A tryptophan flanked by tyrosines is the most distinctive residue of this site on the kringle domain of human apolipoprotein(a). These aromatic residues sit in strands, and the surrounding loops offer arginines, serines and backbone groups for polar contacts.

The target sequence: ECYHGNGQSYRGTYSTTVTGRTCQAWSSMTPHSHSRTPEYYPNAGLIMNYCRNPDAVAAPYCYTRDPGVRWEYCNLTQC

The starting binder, an antibody Fv: VH: EVQLVQSGAEVKKPGASVKVSCKASGYTFTEYMMHWVRQAPGQGLEWIGGIDLEDGKTIYRRKFQGRVTMTADTSTSTVYMELSSLRSEDTAVYYCARDENDGLGYWGQGTLVTVSS VL: DVQVTQSPSSLSASVGDRVTITCRSSQSFPKSAPDNPFSWYLHKPGKAPQLLIYEASKRASGVPDRFSGSGSGTDFTLTISSLQPEDFATYYCMQNFAIRATFGQGTKVEIK

Here is the predicted structure of the unmutated complex.
């Protein structure tokens, strides 16, 4: 599975980071609180814990379930 | 309109407990973390902890671990903070505050807790 | 825990002055990150704190243009371009990068 451009349009279900960490759900505030929620970003596909790019950073990312690592890019390749 | 309304002032003796409430309205209660912050007289703002209202998980500042408990009642959209084994240095105004845009954008009016013998 | 050191602890200024307050974080926060949960607050006695700046540089709703924030890495700055009578207050920065949030110790801005 791959993403186009910087992955802002990615709507797949991958949920694992480049180091193998599991993504935190976008609606969850633990372990990492944040403002990238479905309520504030209703058109960014912030569903479950899937890798997304609501911010136009370099690639799809997520907040991680590891309290020591706030966010990481996901283990996805550019198409 | 987002509103956070807190319970009234409390006067307690050392060694007692206090439970402060914060009733939320104007938004989807379970989609945000609620924080508690206090300010003792002559001191700065001090973060106490927070509760994720979707799953009830809590994170407390280490110095309060073991003395503070945060809970919520989703049916009334109310968060509670209980602080036990009170000391005079716990005299402070206690605020609830909700996340907005990676900051604390909405604040309750504050609850004065006075601990005196 | 991430330490946040705020300076100065107090300052005296006149209406119309440019005021700069700084915070330094013990942890660096890279500019390439998707967020920068560093915020600034104004606090007056008897009132709840008011969010001024979020994500280091974005003004909260209803906050006048004279307030601006900047910074990344370890150094963050709040600037008031032309101090007004209502701006005499105590200002706090806060980091929310770690799972435990931390406020700076505050800067009291007093009338000269």
């Amino acid at each position: 599975e791959c993403y186009h451009g910087n992955g802002q349009s990615y709507r797949g279900t991958y949920s694992t980071t480049v180091t193998g960490r599991t993504c935190q759900a976008w609606s969850s505030m633990t372990p990492h609180s944040h403002s990238r929620t479905p309520e504030y970003y209703p058109n960014a596909g912030l569903i479950m814990n899937y890798c997304r790019n609501p911010d136009a950073v370099a690639a799809p990312y997520c907040y991680t379930r590891d309290p020591g690592v706030r966010w990481e890019y996901c283990n996805l390749t550019q198409c | 309109e987002v509103q956070l309304v807190q319970s009234g002032a409390e006067v307690k003796k050392p060694g007692a407990s206090v439970k402060v409430s914060c009733k939320a309205s104007g938004y989807t209660f379970t989609e945000y973390m609620m924080h508690w912050v206090r300010q003792a007289p002559g001191q700065g703002l001090e973060w106490i902890g927070g509760i994720d209202l979707e799953d009830g998980k809590t994170i407390y500042r280490r110095k309060f671990q073991g003395r503070v408990t945060m809970t919520a009642d989703t049916s009334t959209s109310t968060v509670y903070m209980e602080l036990s084994s009170l000391r005079s240095e716990d005299t402070a105004v206690y605020y609830c505050a909700r996340d907005e845009n990676d900051g604390l954008g909405y604040w309750g009016q504050g609850t004065l807790v006075t601990v005196s013998s | 825990d991430v330490q946040v050191t705020q300076s100065p602890s107090s300052l005296s200024a006149s209406v119309g002055d440019r005021v700069t307050i700084t915070c330094r974080s013990s942890q660096s926060f890279p500019k390439s990150a998707p967020d920068n949960p560093f915020s600034w607050y104004l606090h007056k006695p008897g009132k709840a704190p008011q969010l001024l700046i979020y994500e280091a540089s974005k003004r909260a709703s209803g906050v006048p243009d004279r307030f601006s924030g900047s910074g990344s890495g370890t150094d963050f700055t709040l600037t008031i371009s032309s101090l007004q009578p209502e701006d005499f207050a105590t200002y706090y920065c806060m980091q929310n990068f770690a799972i435990r949030a931390t406020f700076g110790q505050g800067t009291k801005v007093e009338i000269k």

All structures and outcomes here are computed predictions, and none has been tested experimentally. Binder residues are marked HC (heavy chain) or LC (light chain) and numbered sequentially along each chain. Unmarked residues, such as that tryptophan, W71, belong to the target. Each mutant is compared with its parent, the best design so far.

## Mutant 1: Arginine in CDR-L3

Problem: What happens when LC F97R trades an aromatic ring for a positive charge?

Solution: Predicted affinity is about the same, so the parent stays. The phenylalanine only grazes H32 and R70, and the arginine finds no steady partner. Nearby, LC A98 gains a backbone hydrogen bond with V69 while LC I99 loses packing on P31 and P67, changes that may offset each other.

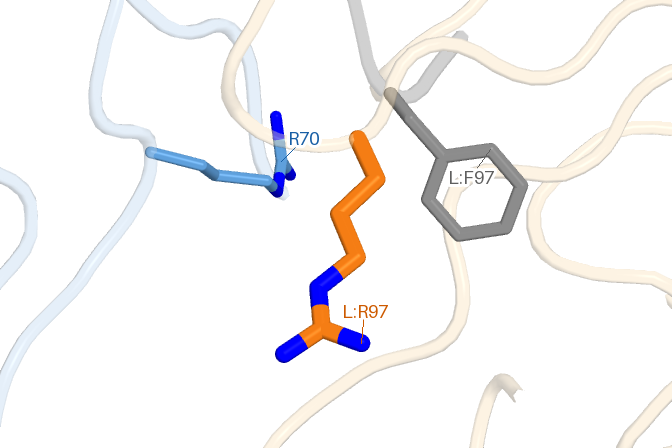
LC F97R is shown near R70, with the old side chain gray, the new one orange and the target blue. Only one of the repeated predictions is pictured each time, with dashes for its possible hydrogen bonds; the text goes by what most predictions agree on, which may be fewer bonds.

## Mutant 2: Across both chains

Problem: How does HC E31R + HC D52E + HC E100L + LC P34N fare, altering every heavy-chain CDR and CDR-L1?

Solution: It scores far below the parent and is dropped. In the parent, LC P34 lies against D55, V57, Y61 and W71, and HC D52 hydrogen-bonds to T30; the two glutamates make little or no contact. Polar asparagine may suit the aromatic patch poorly, but the mutant has no reliable pose, and no single substitution can be blamed.

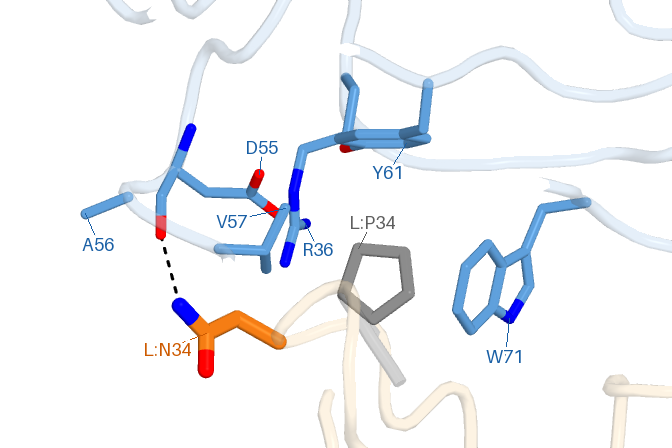
LC P34N is shown with R36, D55, V57, Y61 and W71.

## Mutant 3: Two heavy-chain aspartates

Problem: What does removing two negative charges with HC D52N + HC D102G do?

Solution: Predicted affinity rises, and both substitutions carry forward. In CDR-H3, HC D102 only brushes the target, whereas the glycine hydrogen-bonds to S33 through its backbone, as HC N101 now does too. Losing the side chain plausibly lets the loop approach more closely. In CDR-H2, HC N52 still rests on T30, while HC E54 takes over the hydrogen bond. The credit cannot be divided between the two substitutions.

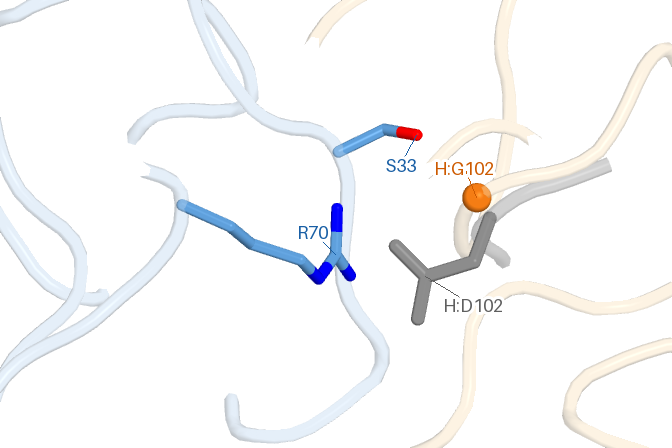
HC D102G is shown with S33 and R70, the old binder overlaid on the new pose.

## Mutant 4: Neighbors in CDR-L1

Problem: Does LC S32N + LC A33G change predicted affinity?

Solution: Hardly at all, and the parent is kept. LC position 32 skims V57 and Y73 with either side chain. Glycine gives up the alanine's packing on W71, which suggests that this methyl group is dispensable.

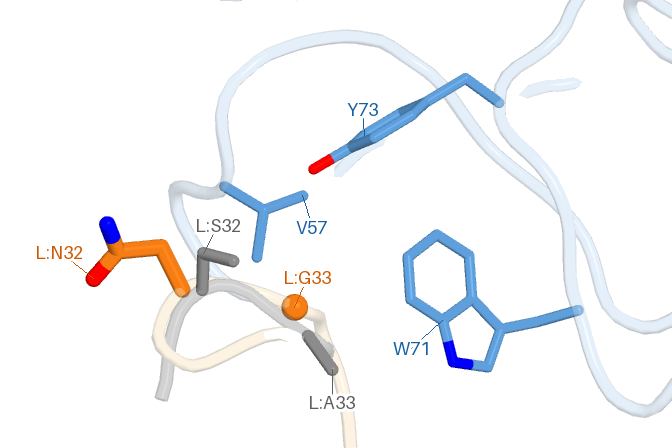
LC S32N + LC A33G appears beside V57, W71 and Y73.

## Mutant 5: Acid length

Problem: LC D35E lengthens a CDR-L1 acid by one carbon. What follows?

Solution: Predicted affinity falls, so aspartate stays. Both acids hydrogen-bond to Y63 and form a salt bridge with R70, and glutamate adds another with R36. However, HC G102 loses its hydrogen bond to the S33 backbone. The longer side chain may shift the fit enough to outweigh its local gain.

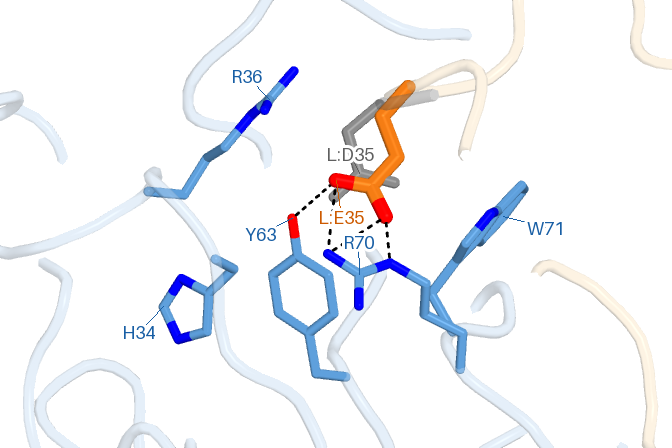
LC D35E is drawn among H34, R36, Y63, R70 and W71.

## Mutant 6: Tyrosine in CDR-H1

Problem: How does HC M33Y compare with the parent?

Solution: It is predicted to weaken binding and is set aside. Flexible methionine fits against P31, while the rigid ring only grazes M29, T30 and P31, suggesting a poorer match in shape. The hydrogen bond between the backbones of HC G102 and S33 is again lost.

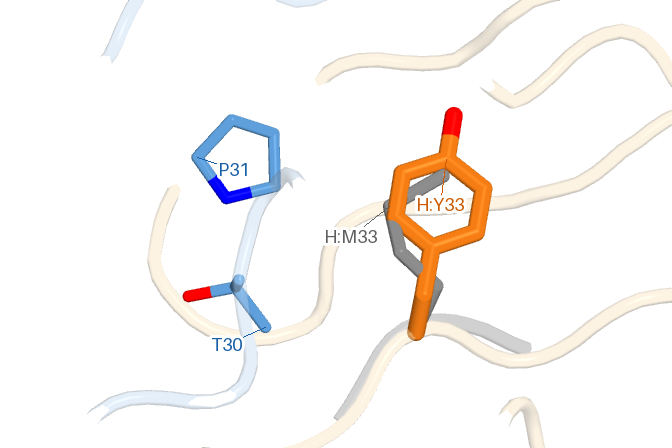
HC M33Y is shown next to T30 and P31.

## Mutant 7: Three loops together

Problem: What comes of HC G103A + LC S32N + LC A33G + LC A101F?

Solution: This mutant scores above the parent and replaces it. LC G33 again gives up packing on W71, but LC P30 now lies against that ring, LC D35 against R70 and LC F97 against V69. The CDR-L1 pair was neutral alone, which points to the other substitutions or to the combination. Neither HC A103 in CDR-H3 nor LC F101 in CDR-L3 steadily touches the target, so any effect is presumably indirect, perhaps through loop shape.

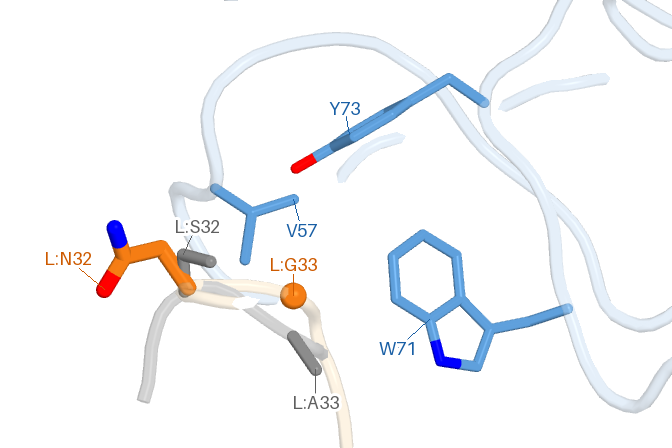
LC S32N + LC A33G is drawn with V57, W71 and Y73.

## Mutant 8: Leucine at LC 34

Problem: What if LC P34L exchanges one nonpolar residue for another in CDR-L1?

Solution: Predicted affinity falls sharply, and proline stays. The proline nestles against D55, V57, Y61 and W71, with its backbone hydrogen-bonded to R36. With leucine, the binder takes a different pose, and this side chain lands on the target's T30 and P31. In this parent, the compact ring appears to help hold the loop on the aromatic patch.

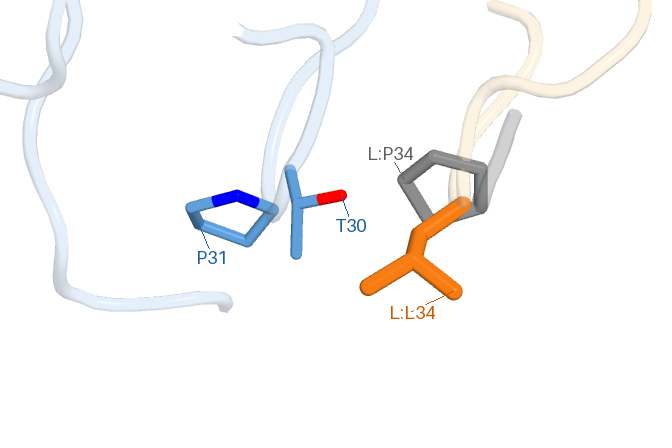
LC P34L is shown with T30 and P31, the old binder overlaid on the new pose.

## Mutant 9: Leucine at LC 30

Problem: How does the same exchange fare earlier in the loop, as LC P30L?

Solution: It scores level with the parent and is not kept. The proline's contact with W71 disappears, and leucine makes no lasting one. New salt bridges from HC E54 and HC D55 to R65 may compensate, or the lost contact may matter little.

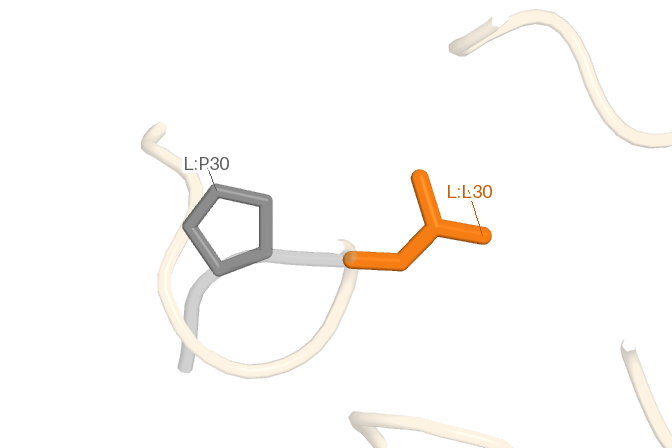
LC P30L is shown with the old binder overlaid on the new pose and no target residue near enough to draw.

## Mutant 10: Tryptophan and threonine

Problem: What is the effect of LC D35W + LC I99T?

Solution: The pair is expected to reduce affinity greatly and is discarded. Tryptophan cannot reproduce the aspartate's salt bridge with R70, and threonine offers less nonpolar surface where the CDR-L3 isoleucine meets H32 and P67. Either loss could matter, but the predicted pose is too uncertain to say.

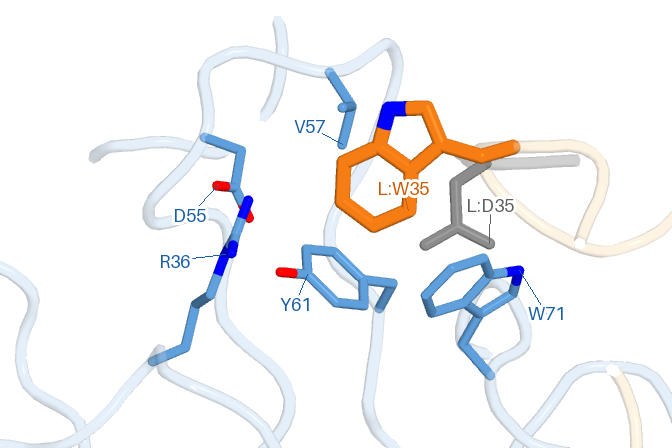
LC D35W appears with R36, D55, V57, Y61 and W71, the old binder overlaid on the new pose.

## Mutant 11: An amide in CDR-L2

Problem: Does neutralizing an acid with LC E55Q matter?

Solution: Predicted affinity holds steady, and the parent remains. The salt bridge to R36 goes, and glutamine merely brushes R70. LC K58 also no longer sits close to the like-charged R36, so reduced repulsion may balance the lost attraction.

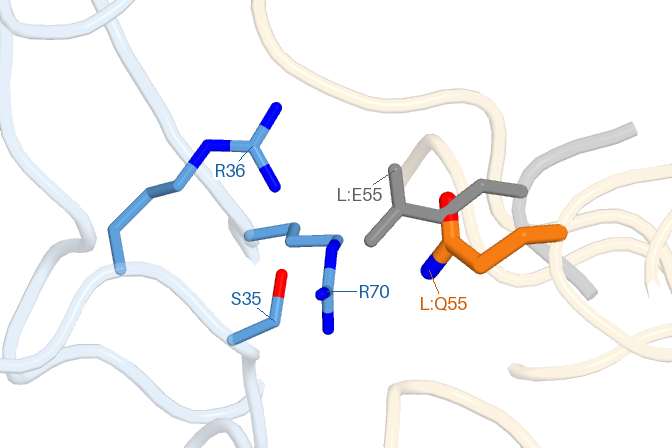
LC E55Q is shown with S35, R36 and R70.

## Mutant 12: Reversions and aliphatic swaps

Problem: Where does HC N52D + LC G33A + LC P34L + LC I99V land?

Solution: It scores far below the parent and is dropped. The first two substitutions restore starting residues near T30 and W71; the others replace the proline on the aromatic patch and shorten the side chain on H32 and P67. No dependable pose emerges. Mutant 8 makes LC P34L a suspect, though it is not isolated here.

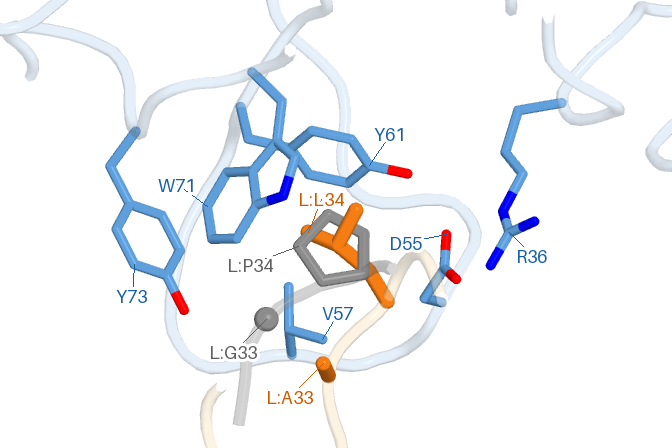
LC G33A + LC P34L is drawn with R36, V57, Y61, W71 and Y73.

## Mutant 13: Proline and glycines

Problem: How does LC G33A + LC F97P + LC A98G + LC I99G, mostly in CDR-L3, perform?

Solution: Predicted affinity is lower, so the parent stays. LC F97, by now resting on V69, R70 and W71, also shares a backbone hydrogen bond with R70. Proline, which has no backbone NH, keeps none of this, and LC G99 loses the isoleucine's hold on H32 and P67. Restored packing of LC A33 on W71 and new backbone bonds from LC G98 to G68 and V69 apparently fail to compensate.

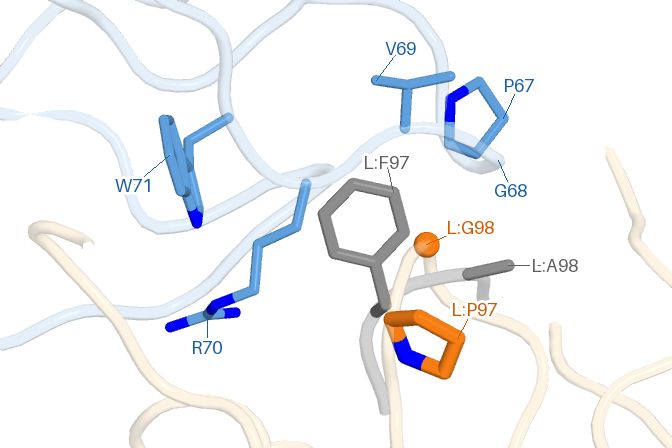
LC F97P + LC A98G is shown along the target segment from P67 to W71.

## Mutant 14: Leucine at LC 98

Problem: What does a larger nonpolar side chain, LC A98L, do in CDR-L3?

Solution: Predicted affinity is probably lower, and leucine is not adopted. Alanine sits against G68, whereas leucine only skims G68 and V69, and neighboring LC F97 loses its packing on V69 and R70. The extra bulk may hold the loop away.

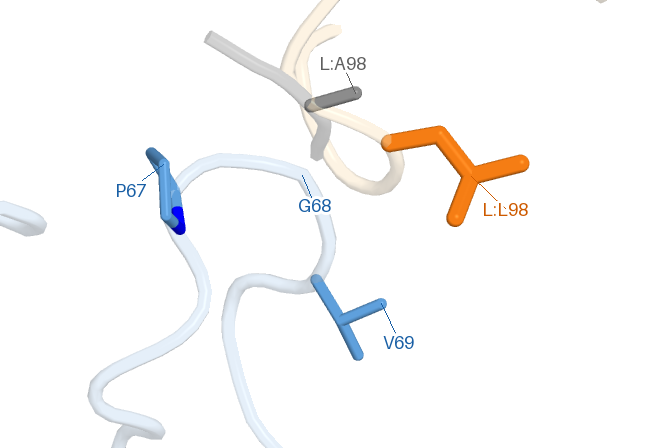
LC A98L appears beside P67, G68 and V69.

## Mutant 15: Serine at LC 98

Problem: What does a small polar side chain, LC A98S, do there?

Solution: It is expected to enhance affinity, and this mutant becomes the parent. Serine stays against G68, consistent with a preference for small residues. No new hydrogen bond appears, and LC P37 loses its contact with R70, so the contacts do not explain the gain.

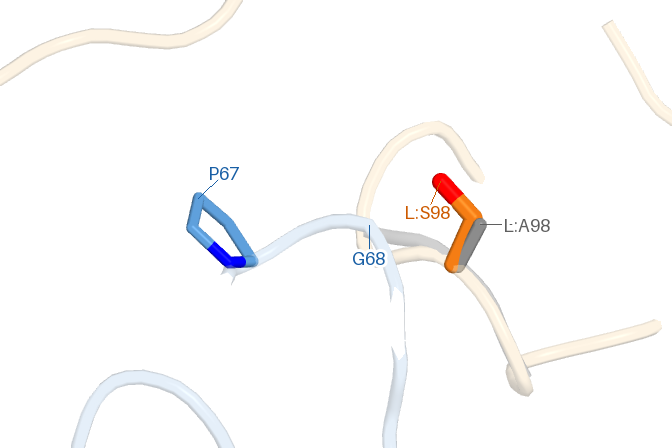
LC A98S appears beside P67 and G68.

## Mutant 16: CDR-H3 with CDR-L1

Problem: How does HC D99T + LC P34L compare with the parent?

Solution: Predicted affinity is essentially unchanged, and neither substitution is kept. Threonine loses the aspartate's hydrogen bond to S33. Leucine loses the backbone bond to R36 but this time stays on V57, Y61 and W71 and reaches Y73. The patch can therefore accommodate leucine in some settings; whether HC T99 or the inherited LC S98 permits this is unresolved.

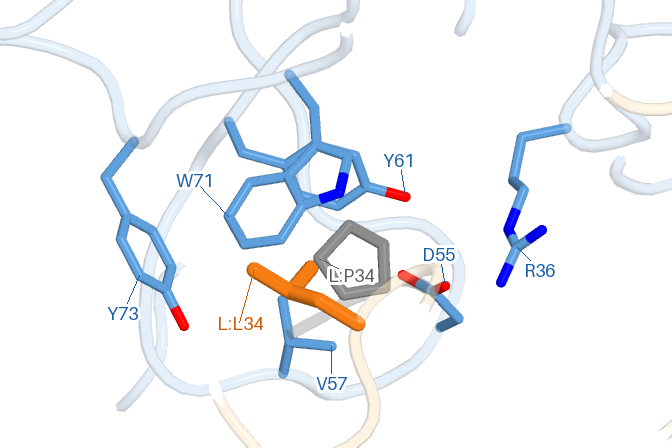
LC P34L is shown with R36, D55, V57, Y61, W71 and Y73.

## Mutant 17: CDR-L1 with CDR-L3

Problem: What results from LC N32P + LC P34L + LC N96L + LC F97W?

Solution: Predicted affinity is far lower, and the parent stands. LC positions 32 and 96 remain marginal contacts. LC L34 still covers the aromatic patch but lacks the bond to R36, while LC W97 loses the phenylalanine's contacts with V69 and R70. CDR-H3 also loses hydrogen bonds to S33 and S35, suggesting a broad disturbance that cannot be assigned to one substitution.

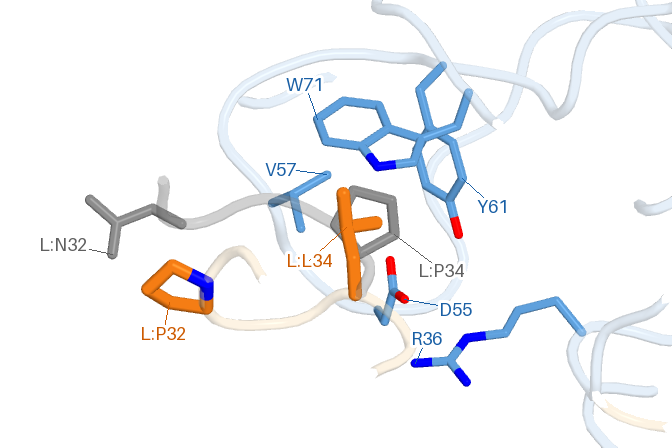
LC N32P + LC P34L is drawn with R36, D55, V57, Y61 and W71.

## The resulting design

Mutant 15 is the best design overall, scoring far above the start with a confidently predicted interface. It carries HC D52N + HC D102G + HC G103A + LC S32N + LC A33G + LC A98S + LC A101F.

Its sequence: VH: EVQLVQSGAEVKKPGASVKVSCKASGYTFTEYMMHWVRQAPGQGLEWIGGINLEDGKTIYRRKFQGRVTMTADTSTSTVYMELSSLRSEDTAVYYCARDENGALGYWGQGTLVTVSS VL: DVQVTQSPSSLSASVGDRVTITCRSSQSFPKNGPDNPFSWYLHKPGKAPQLLIYEASKRASGVPDRFSGSGSGTDFTLTISSLQPEDFATYYCMQNFSIRFTFGQGTKVEIK

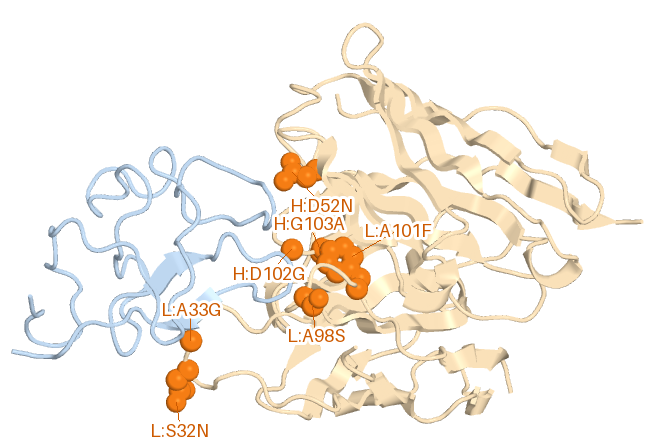
The whole complex is shown with the target pale blue, the binder pale orange and side chains that differ from the start as orange spheres.

## What this target wants

In CDR-L1, the predictions favor proline at LC 34, lying on Y61 and W71 with its backbone bonded to R36, and a short acid at LC 35 to meet Y63, R70 and R36. In CDR-L3, they favor a close fit along P67 to R70: phenylalanine at LC 97, small serine at LC 98 and isoleucine at LC 99, although support for the two larger residues comes from combined substitutions.

On the heavy chain, they favor flexible methionine at HC 33 against P31 and a CDR-H3 backbone that reaches S33, as seen when glycine at HC 102 accompanies asparagine at HC 52. LC positions 30 and 55 appear more forgiving.

The predictions argue against extra bulk at HC 33, LC 35 and probably LC 98, and against reducing CDR-L3's contact residues to proline and glycines. Replacing LC P34 is risky: it is tolerated in one combination, but otherwise accompanies a large fall in predicted affinity.